The target was the biotin carboxyl carrier protein of acetyl-CoA carboxylase from Actinomycetota.

Target sequence: MSTMNAQLPGVFYRRPSPEQDPFIEEGGTVEPGQLVALIEVMKTFNEVKADRSGTISKFLLNEGDEVEAGQGIVEVDEA

Starting antibody Fv, with heavy (H:) and light (L:) chains each numbered sequentially: VH: QVQLQESGPGLVAPSQSLSITCTVSGFSFTSYYDNWVRQPPGKGLEWLGMIDYDGDTYYNSALKSRLSISKDNSKSQVFLKMNSLHTDDTARYYCARSDLFRIAYWGQGTTVTVSS VL: DIVLTQSPASLSASVGETVTITCRASGNIGSFLAWYQQKQGKSPQLLVYYASKLADGVPSRFSGSGSGTQYSLKINSLQPDDFGSYYCQHSLSALYTFGGGTKLEIK

Modelled complex:
Amino acid sequence: MSTMNAQLPGVFYRRPSPEQDPFIEEGGTVEPGQLVALIEVMKTFNEVKADRSGTISKFLLNEGDEVEAGQGIVEVDEA
Amino acid sequence: QVQLQESGPGLVAPSQSLSITCTVSGFSFTSYYDNWVRQPPGKGLEWLGMIDYDGDTYYNSALKSRLSISKDNSKSQVFLKMNSLHTDDTARYYCARSDLFRIAYWGQGTTVTVSS
Amino acid sequence: DIVLTQSPASLSASVGETVTITCRASGNIGSFLAWYQQKQGKSPQLLVYYASKLADGVPSRFSGSGSGTQYSLKINSLQPDDFGSYYCQHSLSALYTFGGGTKLEIK
Repeated sequence: MSTMNAQLPGVFYRRPSPEQDPFIEEGGTVEPGQLVALIEVMKTFNEVKADRSGTISKFLLNEGDEVEAGQGIVEVDEA
Repeated sequence: QVQLQESGPGLVAPSQSLSITCTVSGFSFTSYYDNWVRQPPGKGLEWLGMIDYDGDTYYNSALKSRLSISKDNSKSQVFLKMNSLHTDDTARYYCARSDLFRIAYWGQGTTVTVSS
Repeated sequence: DIVLTQSPASLSASVGETVTITCRASGNIGSFLAWYQQKQGKSPQLLVYYASKLADGVPSRFSGSGSGTQYSLKINSLQPDDFGSYYCQHSLSALYTFGGGTKLEIK
């Protein structure tokens, strides 16, 4: 069980729009390089990609929440 | 469903100002932007600018000095103003709503002709 | 500013053929690229977003691909209703840019 942290401050998004499914669901499996979330920094989007393999156990932020650099964003059950 | 409808003057003389109103209907979602895009006859799409939910505006750098985008959330309206019109500003003007990746909702557009 | 270069500028093809349209970005846009179809006299309609995700209701014969600076829209089994203009557009930042467009004509 480990936490992925934001590398940038900004606005957090789990999905491409309110009408669309999240990039990955809680309980979904991830591989390194897989898109997990976005962080918007000064109206420029930055991809948040998994850096480890495992299962997403919990997202720690909601859509549109502000995030700080180093803040935890998702908990992963590592494989 | 989100629907957008533009209302504009049709014919405008050179050197005058253009004002177009976009009326948005349906549920509004957070984290979206309202855009203005134009298309001269027989030509491609040109992004003019946008206004976000908080009222911050962003403009095409080539047109920035002549453009003003504003909104009235209580009336669900977005406004485009363009000053100092030229004949090459003749185009179909669209309002369109985008989210993080894409411009998902387009109005039908309104044609503005700039002619003496 | 990011410049999007589409090619070809125009294309003629027969019903049933497969066609590919390309969009080249002047800098890395991180898959923040969308494709639009515009039929004569109509508003643009979203086909693809985030480089490869199909918009709701778009037939699966449309597909997008690419990353970084190189992107493609592929149309399999071209139908008569597919003629019109196609535009790419980046959404990496609040300063959107459209490609110059590709006019697809059915032979």

All structures and shifts in binding described here were computed, not measured.

## Design 1

Changing F to L at position L:32 lowered predicted affinity, and the starting antibody remained the reference. In CDR-L1, L:F32 had rested against target L38, F45 and E47. The leucine variant could not be placed reliably, so a need for the larger ring in this setting could only be inferred.

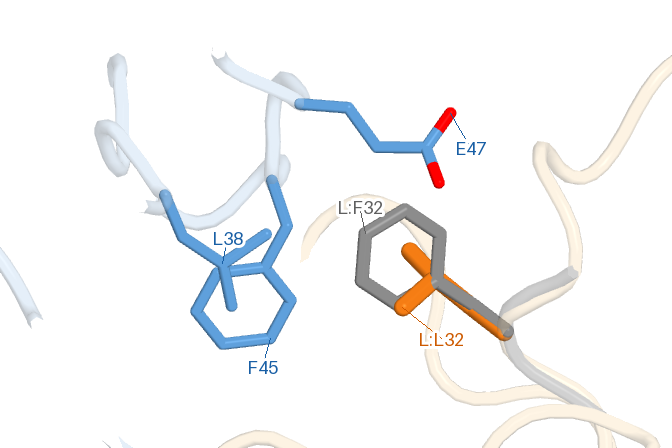
F (gray) to L (orange) at position L:32, overlaid on the reference pose, with target L38, F45 and E47 in blue. In every panel, a dashed line is a polar contact in that particular model; the description keeps to bonds found in a majority of the models.

## Design 2

With Y to K at position H:58, the design ranked below the reference. This CDR-H2 tyrosine had lain against target K43. No dependable complex emerged, but exchanging a ring for a positive charge beside another lysine plausibly traded packing for repulsion.

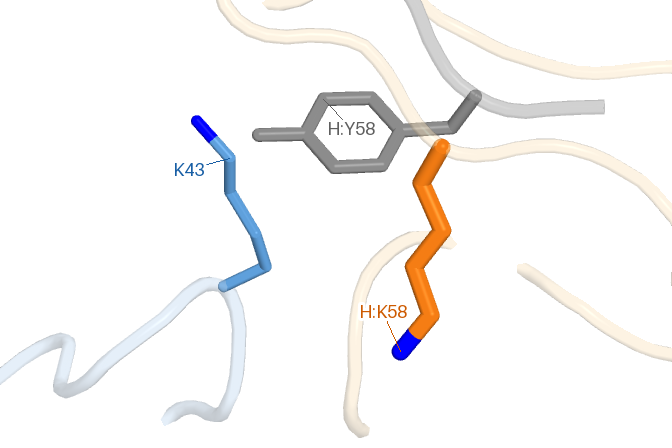
Y to K at position H:58, with target K43.

## Design 3

The change of G to L at position L:30 gave a lower predicted affinity. The CDR-L1 glycine had only grazed target E47, and the variant's binding mode was uncertain. That faint contact did not explain the loss, although leucine may have crowded or strained the loop.

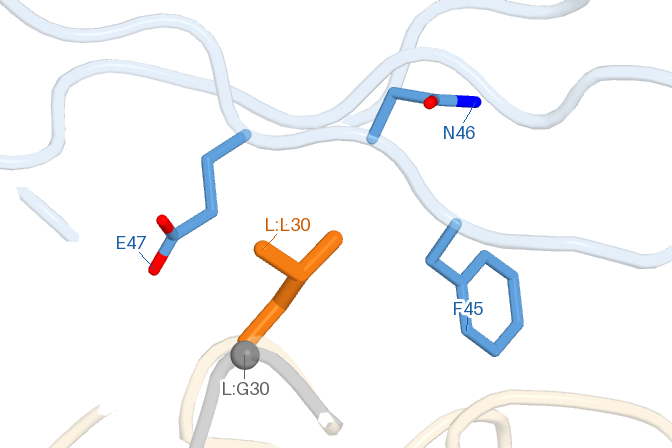
G to L at position L:30, with target F45, N46 and E47.

## Design 4

This design combined S to W at position H:31, Y to H at position L:50 and S to M at position L:91, and it ranked lower. In CDR-L2, L:Y50 had packed against target L35 and hydrogen-bonded to E47. L:S91 had brushed target F45, while H:S31 had made no lasting contact. The new complex was unresolved, and no single change could be blamed.

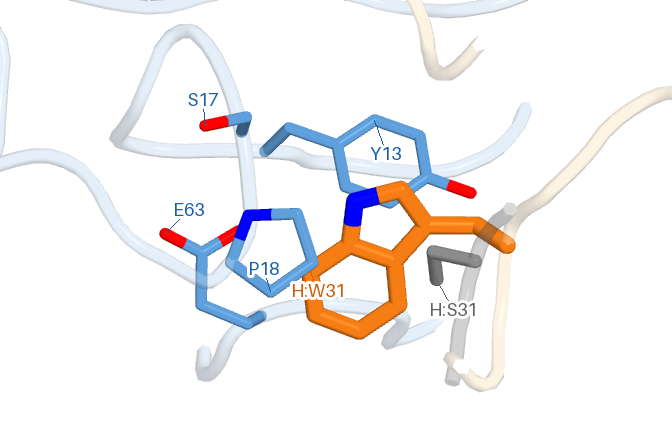
S to W at position H:31, with target Y13, S17, P18 and E63.

## Design 5

Together, D to V at position H:34, S to T at position L:93 and A to I at position L:94 made predicted affinity far higher. All three entered the new reference.

In CDR-L3, L:I94 kept alanine's backbone hydrogen bond to target K43 and added packing against K43 and F45, whose hydrocarbon stem and ring suited a larger nonpolar neighbour. L:T93 lay against target T44 as serine had, and neither residue at H:34 steadily touched the target. Elsewhere, H:S31 and H:Y53 gained contact with target P18. The added packing offered a plausible explanation, but the credit belonged to the group.

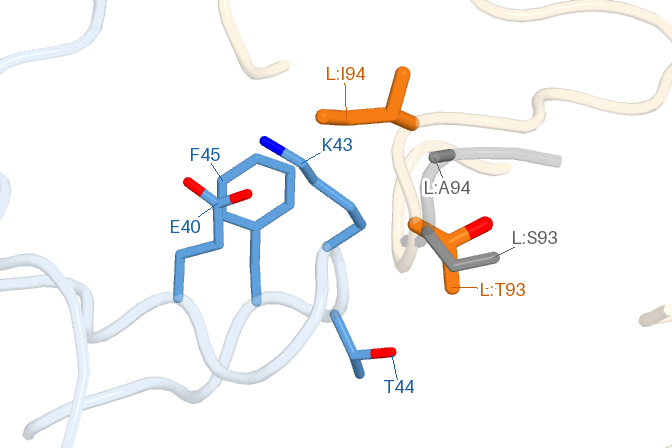
A to I at position L:94 and S to T at position L:93, with target E40, K43, T44 and F45.

## Design 6

After S to H at position H:28, Y to T at position H:32 and Y to L at position H:53, the design ranked lower. H:28 still skimmed target E19. However, H:Y32 had covered target S17 and E19, H:Y53 had met P18, and neither replacement held a steady contact. H:S31 also lost its packing on target E19. The smaller side chains probably lacked the reach needed for this target loop.

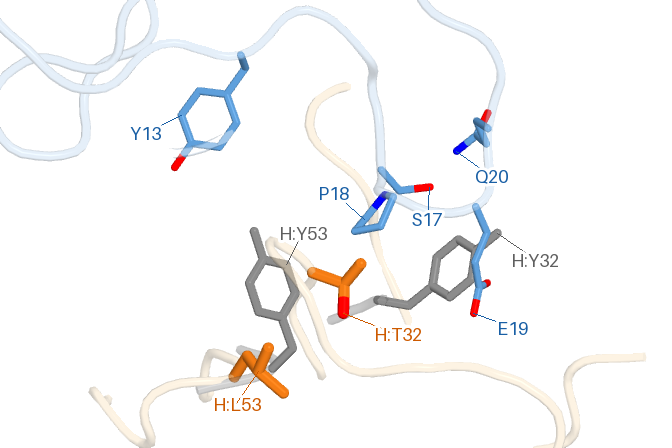
Y to T at position H:32 and Y to L at position H:53, with target S17, P18 and E19.

## Design 7

Changing F to L at position H:101 raised predicted affinity, and this design became the reference. The CDR-H3 phenylalanine had pressed against target P16, F23 and L38, which leucine touched only lightly. H:Y32 gained a hydrogen bond to target S17, while H:Y53 lost its packing on P18. Lighter contact did not itself explain the gain, though a smaller nonpolar group may have let the loops settle more comfortably.

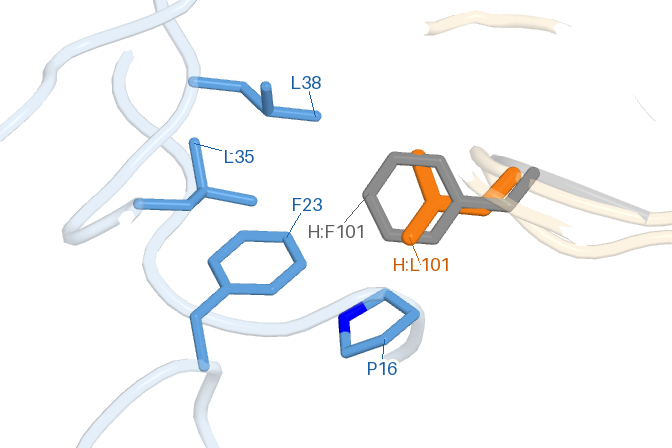
F to L at position H:101, with target P16, F23, L35 and L38.

## Design 8

The combination of S to M at position H:31, G to N at position L:30 and S to F at position L:91 ranked below the reference. Methionine preserved the packing of H:S31 on target P18 and E19 but lacked the hydroxyl to hydrogen-bond with E19. L:N30 only grazed target F45 and E47, and L:F91 stayed as marginal to F45 as serine had been. The added bulk apparently did little to offset the lost bond.

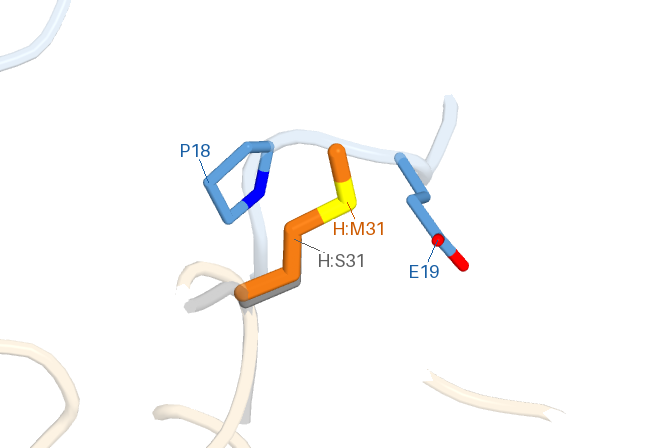
S to M at position H:31, with target P18 and E19.

## Design 9

With L to D at position H:100, predicted affinity was far lower. This CDR-H3 leucine had nestled among target Y13, P16, L38 and F45, with a backbone hydrogen bond to P16. The aspartate variant had no reliable placement. Burying a carboxylate in so nonpolar a patch would probably have cost it its water without supplying a charged partner.

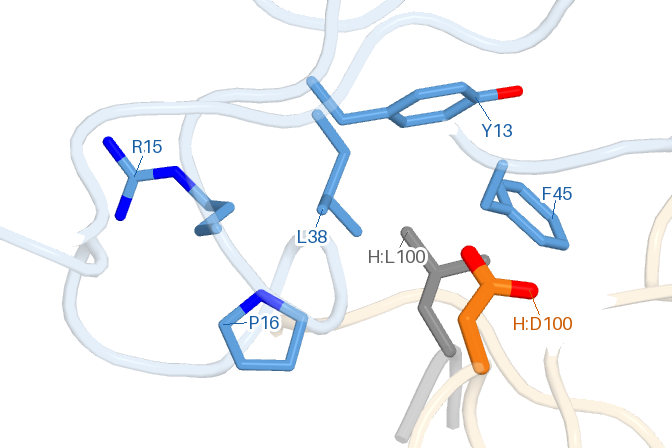
L to D at position H:100, overlaid on the reference pose, with target Y13, P16, L38 and F45.

## Design 10

The design carrying Y to R at position H:58 ranked lower. In the reference, the tyrosine both packed against target K43 and hydrogen-bonded to it, whereas arginine made no persistent contact. As in design 2, a positive side chain seemed a poor neighbour for the target's lysine.

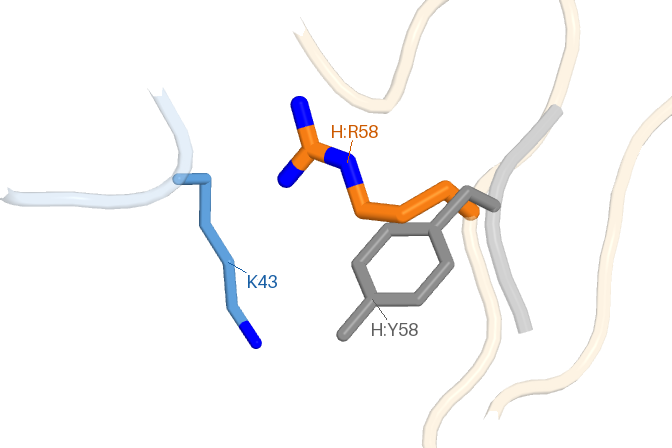
Y to R at position H:58, with target K43.

## Design 11

Changing Y to R at position L:50 lowered predicted affinity. Arginine kept contact with target L35 and formed a salt bridge to E47 in place of tyrosine's packing and hydrogen bond. The heavy chain gained contacts with target S17, P18 and Q20, but H:Y32 lost its bond to S17 and L:I94 its packing on K43. The charge pair may not have repaid the loss of the ring and the cost of shedding water.

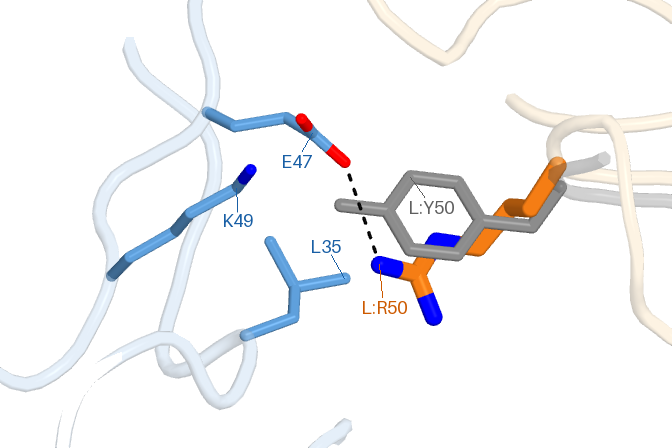
Y to R at position L:50, with target L35, E47 and K49.

## Design 12

Combining D to Q at position H:99, F to Y at position L:32 and Y to L at position L:50 gave a design that ranked far lower. H:D99 had touched target P16 and hydrogen-bonded to Q20. The two light-chain rings had covered target L35, L38, F45 and E47, and leucine could not have replaced the hydroxyl bond from L:Y50 to E47. No trustworthy complex emerged, and the three effects could not be separated.

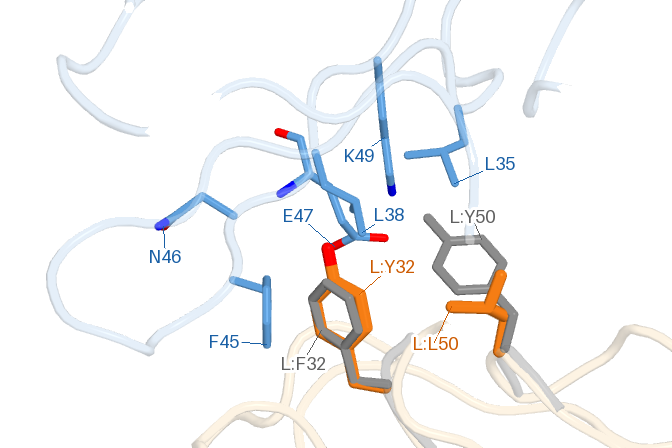
F to Y at position L:32 and Y to L at position L:50, overlaid on the reference pose, with target L35, L38, F45 and E47.

## Design 13

On the current reference, F to L at position L:32 gave a higher predicted affinity and was carried forward. Leucine gave up target L38 but stayed against F45 and E47, and the neighbouring L:S31 gained a backbone hydrogen bond to E47. H:Y32 lost its bond to target S17.

The same change had ranked lower in design 1, so its value depended on the surrounding sequence. The changes adopted since then may have secured the interface enough for a smaller residue to become useful.

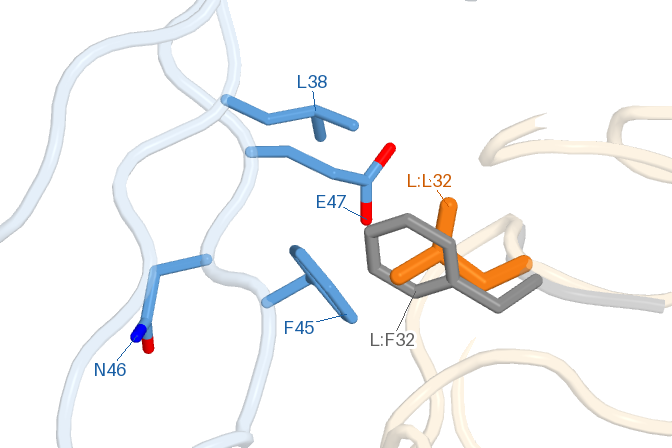
F to L at position L:32, with target L38, F45, N46 and E47.

## Design 14

With S to Y at position H:28, T to L at position H:30 and L to F at position L:32, the design ranked lower. H:28 remained at the fringe of target E19, and H:30 lost its faint touch on P18. The restored L:F32 regained target L38, but the hydrogen bonds from L:S31 to E47 and from H:S31 to E19 disappeared. This agreed with design 13, although the heavy-chain changes may also have contributed.

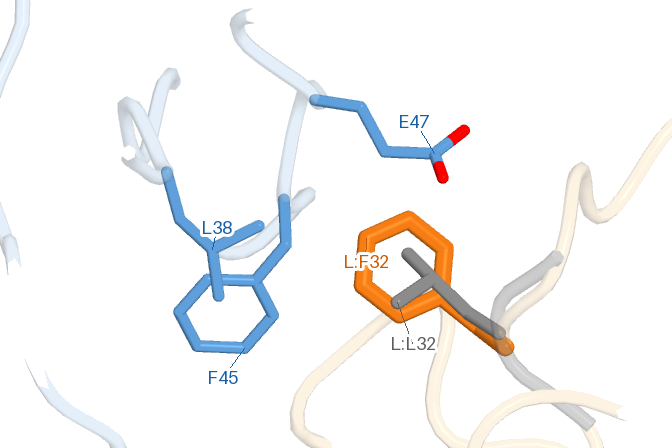
L to F at position L:32, with target L38, F45 and E47.

## Design 15

A single change, T to H at position L:93, left predicted affinity far lower. Histidine retained threonine's packing against target T44 and even added a hydrogen bond to it, so the contacts did not account for the drop. Possibly the branched threonine better supported the extended backbone through which L:L92 and L:I94 bonded to the target.

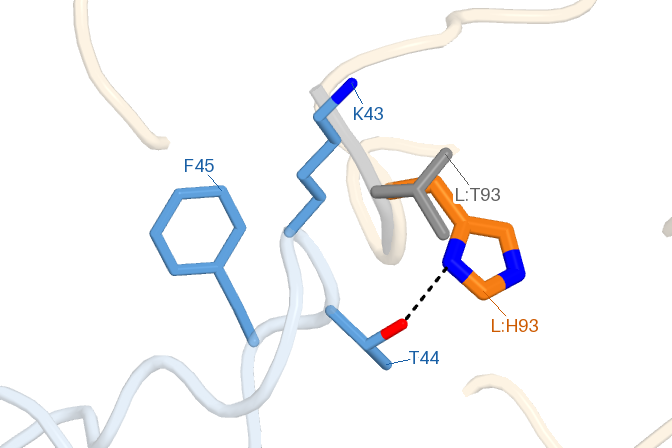
T to H at position L:93, with target K43, T44 and F45.

## Design 16

The design with Y to H at position H:58, A to S at position H:104 and T to S at position L:93 ranked far below the reference. H:H58 scarcely reached target K43, losing tyrosine's hydrogen bond and packing. L:S93 exchanged firm contact with target T44 for glancing contacts along K43 to F45, and L:I94 stopped packing on K43. H:104 had no steady contact in either form. The grip around target K43 appeared to have loosened from both chains.

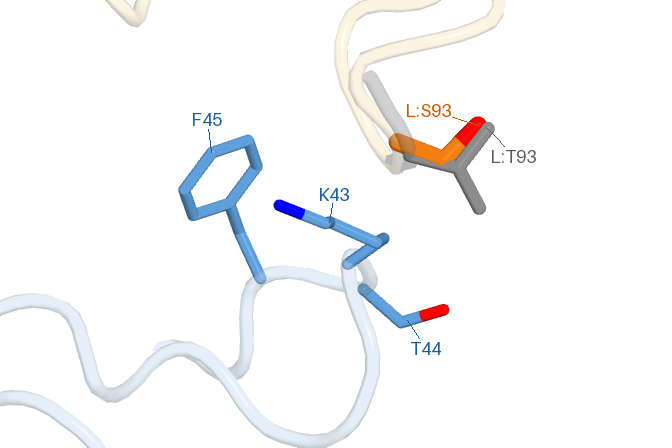
T to S at position L:93, with target K43, T44 and F45.

## Design 17

Changing L to W at position H:100 made predicted affinity far lower. Tryptophan kept the backbone bond to target P16, added another hydrogen bond there, and still lay against P16, L38 and F45, but it no longer packed on Y13. Taken with design 9, this suggested that the patch selected for size and shape as well as nonpolar character.

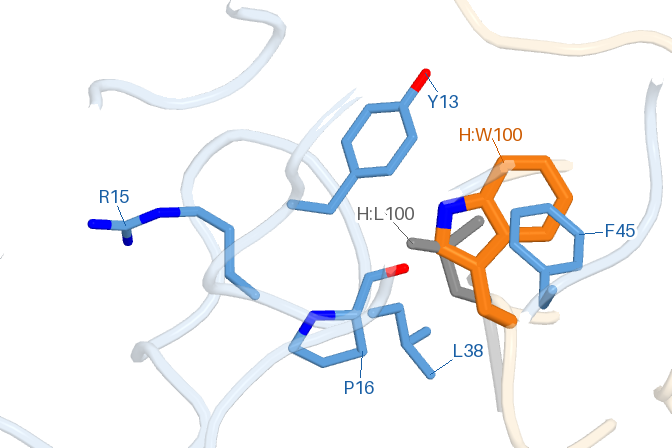
L to W at position H:100, with target Y13, P16, L38 and F45.

## What the predictions favored

Design 13 was the best overall and ranked far above the start. It carried V at H:34, L at H:101, L at L:32, T at L:93 and I at L:94.

Final sequence: VH: QVQLQESGPGLVAPSQSLSITCTVSGFSFTSYYVNWVRQPPGKGLEWLGMIDYDGDTYYNSALKSRLSISKDNSKSQVFLKMNSLHTDDTARYYCARSDLLRIAYWGQGTTVTVSS VL: DIVLTQSPASLSASVGETVTITCRASGNIGSLLAWYQQKQGKSPQLLVYYASKLADGVPSRFSGSGSGTQYSLKINSLQPDDFGSYYCQHSLTILYTFGGGTKLEIK

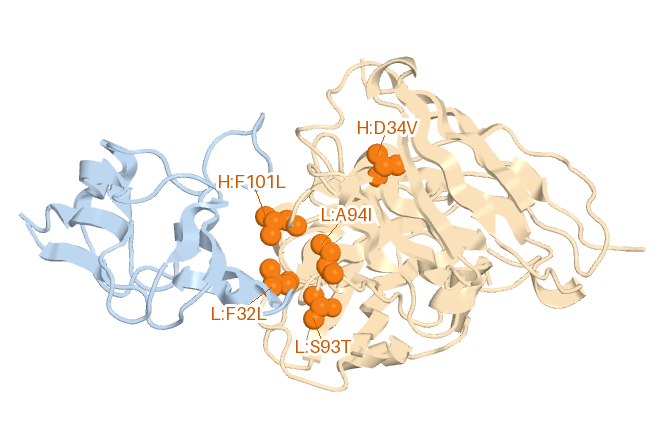
The whole final complex, with the target pale blue, the binder pale orange and side chains differing from the start as orange spheres.

The predictions favored medium-sized aliphatic side chains over the target's nonpolar face: leucine at H:100 against Y13, P16, L38 and F45, leucine at H:101 against F23 and, once the other changes were present, leucine at L:32 against F45. Along target K43 to F45, they favored backbone pairing by L:L92 and L:I94, with threonine between them.

Around this core, the preferred designs used tyrosines for both packing and hydrogen bonding, H:Y58 at target K43 and L:Y50 at target E47. The target loop from P16 to Q20 was held by the rings of H:Y32 and H:Y53 and by hydrogen bonds from H:S31 and H:D99.

The predictions argued against a carboxylate or a bulky ring at H:100, positive charge at H:58 or L:50, histidine at L:93 and leucine at L:30. An added hydrogen bond or salt bridge did not ensure higher predicted affinity, and the fit of each side chain among its neighbours appeared to matter more.